Student: The target is a DUF4259 domain-containing protein from Planctomycetaceae: MGAWGYNTFEDDSTCDWAYDLYTAKNTVQFLRESLTPEDSDDYLEYDDCCSILGAAETVYSLLFEVRDSPPVEFQEWVQNHRGLDVTDLKPVCVLGLNRVLSKNSELNELWSENSTEYPEWKGNIERMIHAFNA

The starting binder is a nanobody: DVQLVESGGGLVQAGGSLGLSCAASGTSAGINLRGWYRQAPGKQREMVATSLTADFADYADSAKGRFTISRDNAKNTVYLQMNSLKPEDTAVYYCNYLVVDSAVSVDNYWGQGTQVTVSS

How does it sit on the target?

Tutor: It has no reliable predicted placement. All the structures and binding effects we discuss are computed, with nothing measured. Residues are numbered sequentially along each chain, without an antibody scheme.

Student: Is p.Ala103Arg/p.Val104Gly harmful or helpful to the complex?

Tutor: Very helpful, by prediction, so this candidate becomes the incumbent, the design we build on. The nanobody now has a defined position. In CDR3, the Gly104 backbone hydrogen-bonds to target Thr36, while Arg103 grazes target Glu38. Glycine may let the loop bend into place, and arginine may suit the acidic surroundings, but neither change is tested alone.

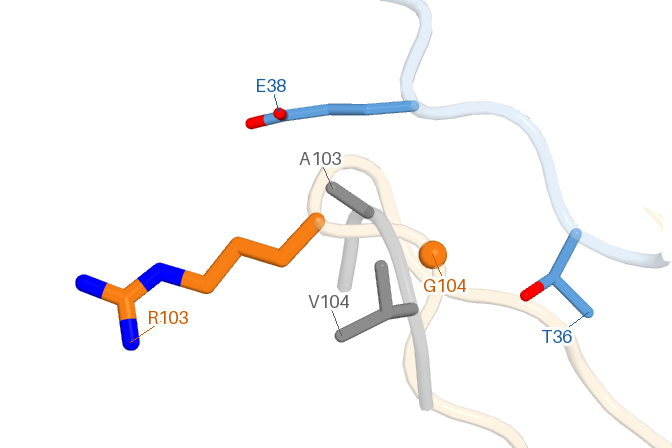
The p.Ala103Arg/p.Val104Gly changes near target Thr36 and Glu38, with the old binder laid onto the new pose, old side chains gray, new ones orange and target residues blue. Only one of the repeated predictions is pictured each time, with dashes for its possible hydrogen bonds; a bond that most other predictions lack is treated as absent in the text.

Student: What's p.Leu52Ser/p.Val106His likely to do to binding?

Tutor: Likely diminish it greatly, so the incumbent stays. Its CDR2 Leu52 rests against target Asn98 and Arg99, and its CDR3 Val106 against target Val92. The candidate has no dependable placement, perhaps because polar side chains replace that nonpolar packing.

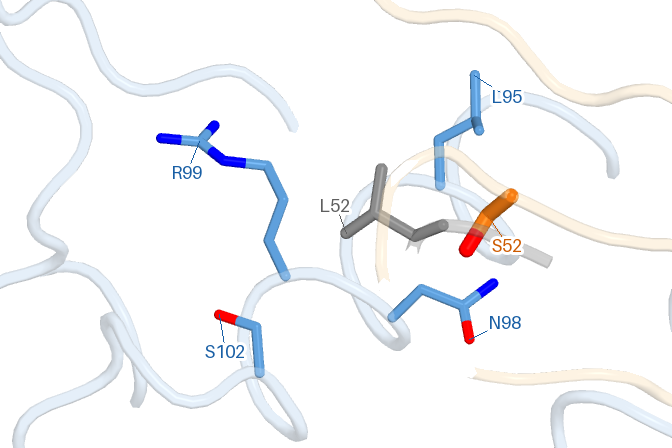
The p.Leu52Ser change beside target Leu95, Asn98, Arg99 and Ser102.

Student: Tell me what p.Leu33Gly/p.Leu52Glu/p.Asp58Glu/p.Ser102Ile does to affinity.

Tutor: Lowers it sharply, as modelled, and the incumbent stands. Binder Leu33, in CDR1, normally covers target Val94, Leu95 and Asn98. Asp58, in CDR2, hydrogen-bonds to target His130 and Asn133, while CDR3 Ser102 only brushes the surface. The candidate's position is uncertain. Stripping away one leucine side chain, making the other acidic and lengthening the aspartate could each contribute.

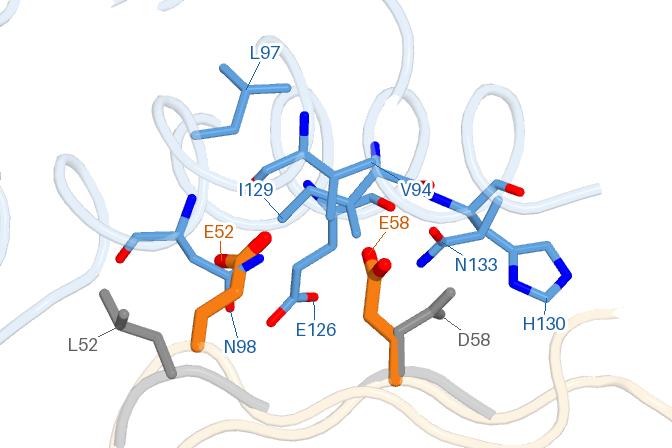
The p.Leu52Glu/p.Asp58Glu changes laid onto the earlier pose, near target Asn98, Ile129, His130 and Asn133.

Student: Is p.Thr50Ser/p.Leu52Ser/p.Asp58Phe/p.Tyr59Thr harmful or helpful?

Tutor: Predicted to be very harmful, so it is dropped. In the incumbent's CDR2, Thr50 hydrogen-bonds to target Asn133 and Tyr59 skims target His130. No convincing arrangement survives. Phenylalanine cannot make the side-chain hydrogen bonds of binder Asp58, and serine offers less packing surface than Leu52, either of which may matter.

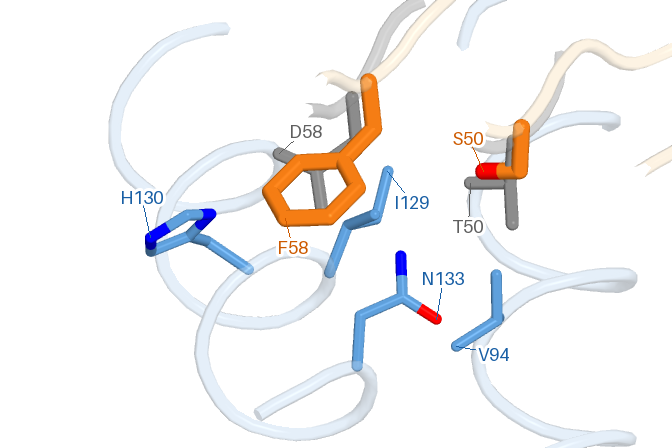
The p.Thr50Ser/p.Asp58Phe changes laid onto the earlier pose, near target Val94, Ile129, His130 and Asn133.

Student: What's p.Ile31Glu/p.Leu33Phe/p.Ser102Ala/p.Val106Thr likely to do to binding?

Tutor: Likely weaken it a great deal, leaving the incumbent in place. Its CDR1 Ile31 lies against target Arg99. Glutamate might seem a natural partner for that arginine, but the candidate cannot be placed reliably. A ring at binder position 33 may crowd the helix, and threonine at 106 may suit target Val92 less well than valine.

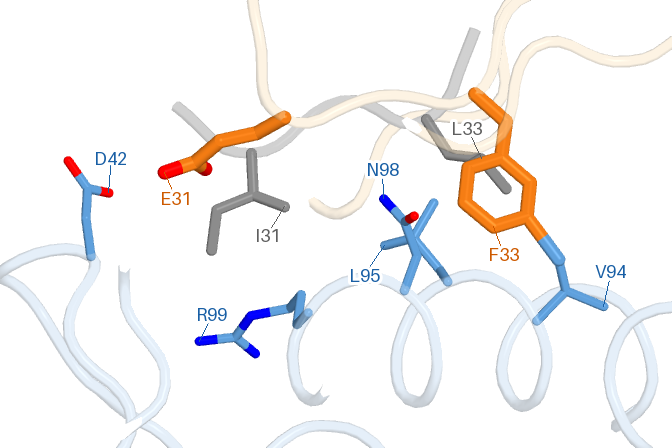
The p.Ile31Glu/p.Leu33Phe changes with target Asp42, Val94, Leu95, Asn98 and Arg99.

Student: Tell me what p.Ile31Gln/p.Thr50Val/p.Arg103Lys/p.Val106Leu does to affinity.

Tutor: Lowers predicted affinity steeply, so we keep the incumbent. Again no clear placement emerges. Valine lacks the hydroxyl that binder Thr50 offers target Asn133, and glutamine puts a polar group where Ile31 meets target Arg99. The other changes are conservative, but that does not clear them.

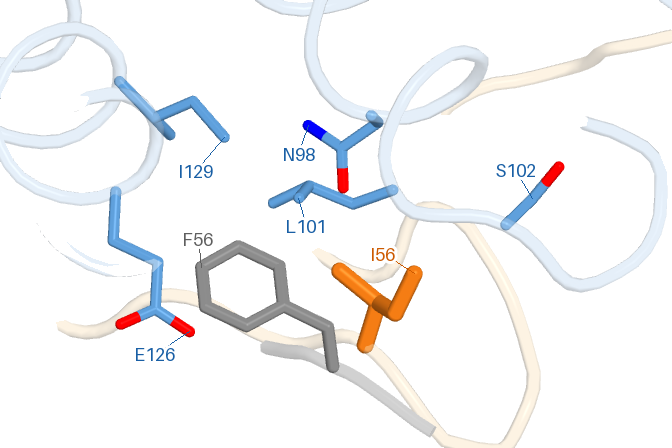
The p.Ile31Gln change.

Student: Before we go on, what about p.Phe56Ile alone: is it harmful or helpful?

Tutor: Very harmful in the prediction, and the incumbent holds. In CDR2, Phe56 lies against target Asn98, Glu126 and Ile129. With isoleucine, the nanobody loses its defined position. Since this change stands alone, it suggests that the broad ring supports this particular arrangement in a way the smaller, branched side chain cannot.

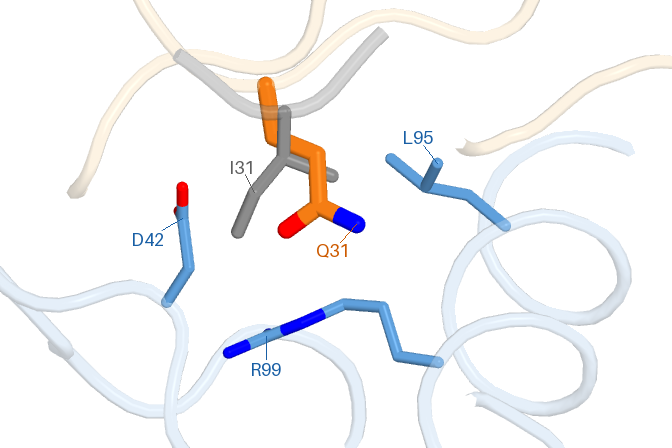
For comparison, the p.Ile31Gln change beside target Asp42, Leu95 and Arg99.

Student: What's p.Val100Leu likely to do to binding?

Tutor: Likely enhance it greatly, making this the new incumbent. In CDR3, Val100 contacts target Leu95, whereas the longer leucine reaches target Thr36, and the nanobody shifts. Framework Tyr37 gains a hydrogen bond to target Asn133, binder Leu98 meets target Val94, and binder Val106 meets target Leu95. In exchange, binder Leu33 leaves target Val94 and Leu95, and binder Thr50 loses its hydrogen bond. The benefit may come from this whole rearrangement.

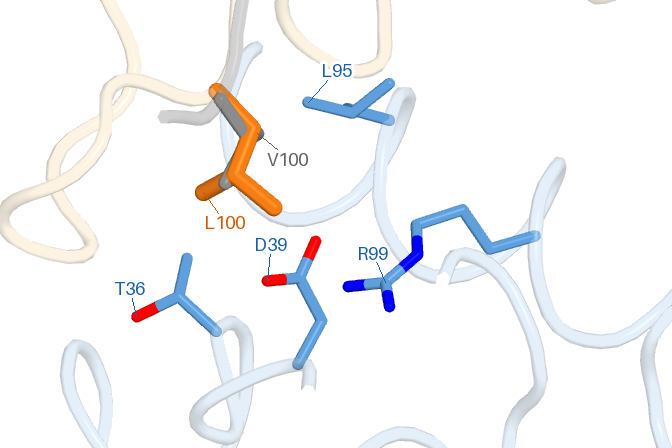
The p.Val100Leu change among target Thr36, Asp39, Leu95 and Arg99.

Student: Tell me what p.Phe56Thr/p.Leu98Ile/p.Asp101Ile/p.Val106Ile does to affinity.

Tutor: Raises it, as computed, and this candidate takes over. Binder Ile98 keeps leucine's contacts with target Pro91, Val94 and Leu95, while Ile106 keeps target Val92 but leaves Leu95. Binder Ile101 brushes target Glu38, where aspartate has no lasting contact, and Arg103 now leans on target Glu33. Removing a negative charge near an acidic loop may help. Binder Thr56 gives up the ring's contacts, by now with target Asn98 and Leu101. Perhaps the ring matters less after the shift, or the other changes outweigh its loss.

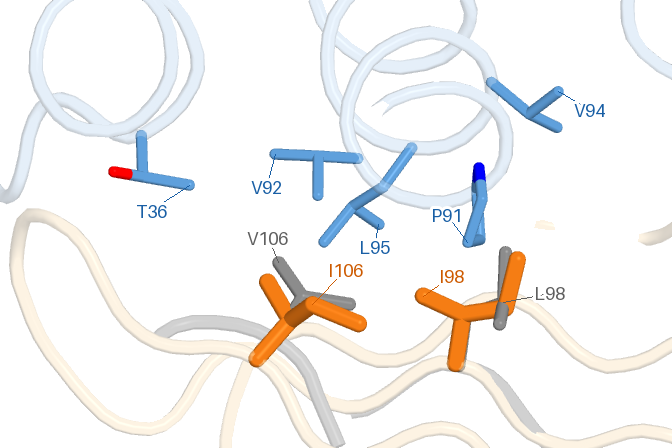
The p.Leu98Ile/p.Val106Ile changes with target Thr36, Pro91, Val92, Val94 and Leu95.

Student: Is p.Thr56Gln/p.Ile98Phe/p.Arg103His/p.Ile106Leu harmful or helpful?

Tutor: Computed to be very harmful, so it is set aside. Binder Gln56 gains a hydrogen bond to target Asn98, and Leu106 adds target Pro91. However, binder Phe98 keeps only target Pro91, His103 loses target Glu33, and binder Asn108 parts from Pro91. The ring may fit the hydrophobic patch poorly, though its effect is not isolated.

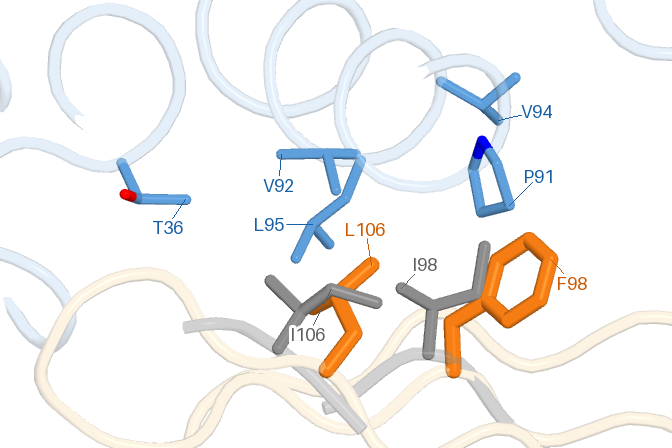
The p.Ile98Phe/p.Ile106Leu changes with target Thr36, Pro91, Val92, Val94 and Leu95.

Student: What's p.Leu52Ile/p.Ser102Leu/p.Arg103Gly/p.Gly104Leu likely to do to binding?

Tutor: Likely diminish it severely, and the incumbent remains. The candidate finds no trustworthy position. Replacing binder Gly104 may hinder the backbone shape that bonds to target Thr36, and losing Arg103 removes the side chain against target Glu33. Different branching at binder position 52, or more bulk at the lightly engaged 102, could also contribute.

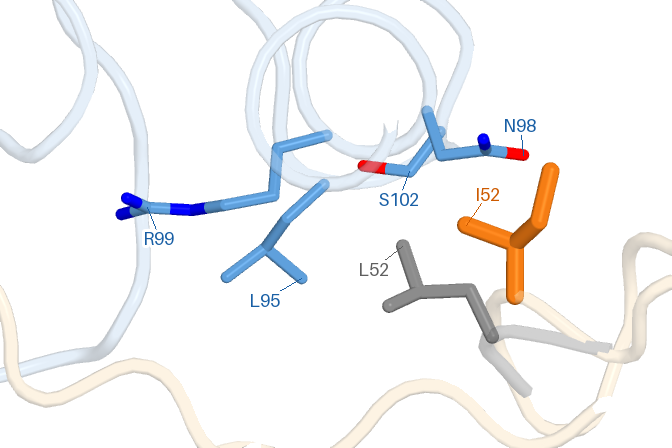
The p.Leu52Ile change laid onto the earlier pose, near target Leu95, Asn98, Arg99 and Ser102.

Student: Tell me what p.Leu52Phe/p.Asp58His/p.Arg103Pro/p.Asn108Glu does to affinity.

Tutor: Lowers expected affinity greatly, so nothing carries forward. Binder Phe52 keeps target Arg99 but trades Asn98 for Leu95 and Ser102. Binder His58 touches target Leu101 instead of hydrogen-bonding to His130. In CDR3, Pro103 meets target Glu38 instead of Glu33, and Glu108 stays on target Pro91. The new packing apparently fails to make up for what is lost.

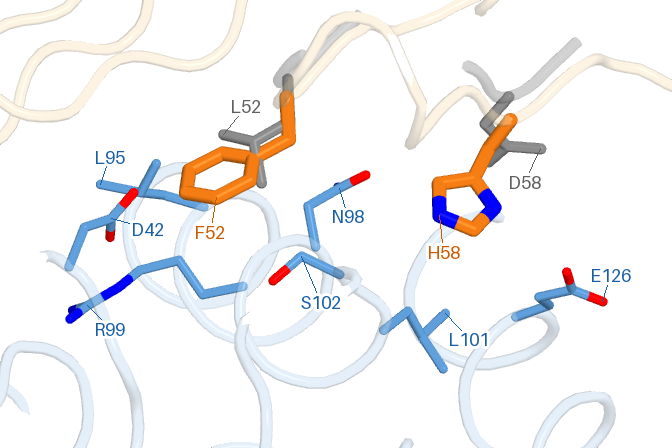
The p.Leu52Phe/p.Asp58His changes near target Leu95, Asn98, Arg99, Leu101 and Ser102.

Student: Is p.Leu33Ser harmful or helpful to the complex?

Tutor: Very harmful, as modelled, so the incumbent stays. Its Leu33 is back against target Val94, Leu95 and Asn98. Serine instead hydrogen-bonds to that Asn98, and binder Arg103 gains a salt bridge with target Glu33. This lone change suggests that covering the hydrophobic patch is worth more than those polar gains.

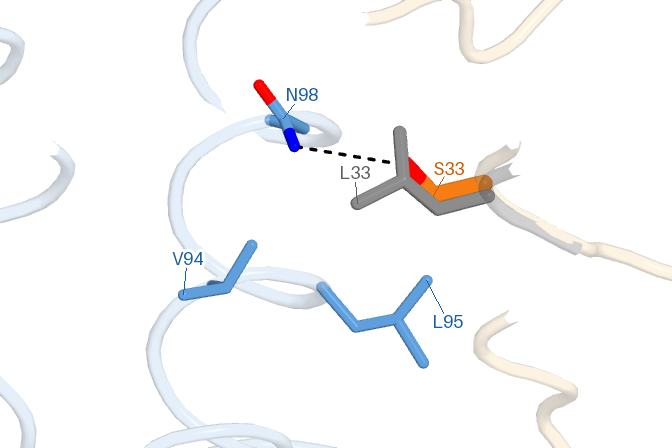
The p.Leu33Ser change facing target Val94, Leu95 and Asn98.

Student: What's p.Leu33Ile/p.Leu52Ala/p.Tyr59Phe/p.Arg103Tyr likely to do to binding?

Tutor: Likely reduce it sharply, so it is not kept. The candidate has no credible placement. Binder Tyr59 has no persistent contact to lose, so suspicion falls on reshaping Leu33, shortening Leu52 or taking Arg103 away from target Glu33. The contacts cannot say which.

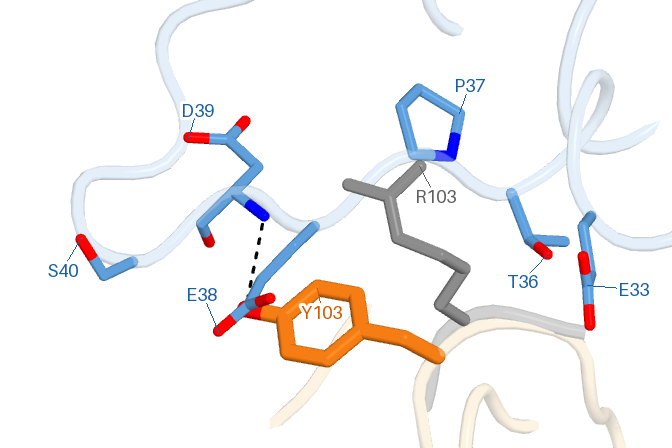
The p.Arg103Tyr change near target Glu33, Thr36, Pro37, Glu38 and Asp39.

Student: Tell me what p.Leu100Phe does to affinity.

Tutor: Leaves predicted affinity about unchanged, and the incumbent stays. Phenylalanine keeps leucine's contact with target Thr36 and extends to Pro37 and Glu38. There seems to be room beside this loop, but filling it brings no clear benefit.

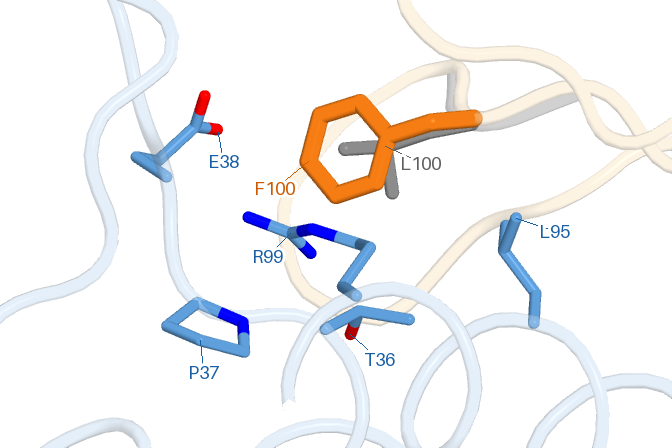
The p.Leu100Phe change among target Thr36, Pro37, Glu38, Leu95 and Arg99.

Student: Which design comes out best overall?

Tutor: The one carrying p.Phe56Thr/p.Leu98Ile/p.Val100Leu/p.Asp101Ile/p.Ala103Arg/p.Val104Gly/p.Val106Ile: DVQLVESGGGLVQAGGSLGLSCAASGTSAGINLRGWYRQAPGKQREMVATSLTADTADYADSAKGRFTISRDNAKNTVYLQMNSLKPEDTAVYYCNYIVLISRGSIDNYWGQGTQVTVSS

It is predicted to bind far better than the start, with a confidently modelled interface.

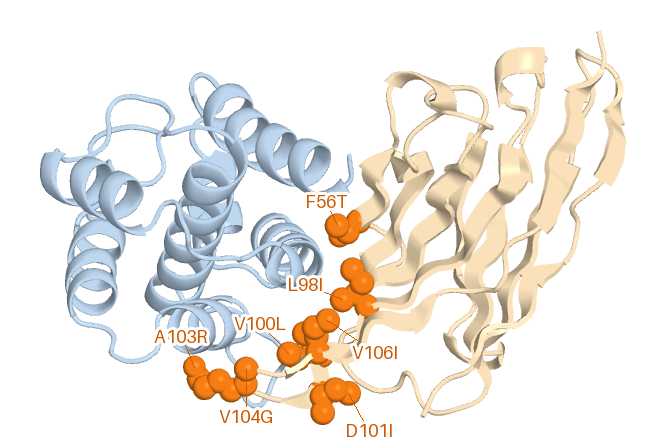
The whole final complex, with the target pale blue, the binder pale orange and side chains that differ from the start as orange spheres.

Student: So what does this target want from a binder?

Tutor: The predictions favor aliphatic side chains along the target helix from Pro91 to Arg99. Binder Leu33 and Ile98 cover target Val94 and Leu95, Ile106 meets target Val92, and Ile31 and Leu52 lie against target Arg99. Beside target Thr36, they favor leucine or phenylalanine at binder position 100, along with the Arg103 and Gly104 pair, whose glycine supplies a backbone hydrogen bond.

Polar partners surround this packing: binder Tyr37 and Asp58 hydrogen-bond to target Asn133 and His130 respectively, and binder Asp55 forms a salt bridge with target Lys103, though neither Tyr37 nor Asp55 is varied.

The clearest thing to avoid is trading binder Leu33 for a small polar residue. Replacing binder Leu52, Asp58 or Arg103 also looks risky, though that evidence comes only from combined changes. The predictions favor preserving the fitted nonpolar core over adding hydrogen bonds or bulk at its expense.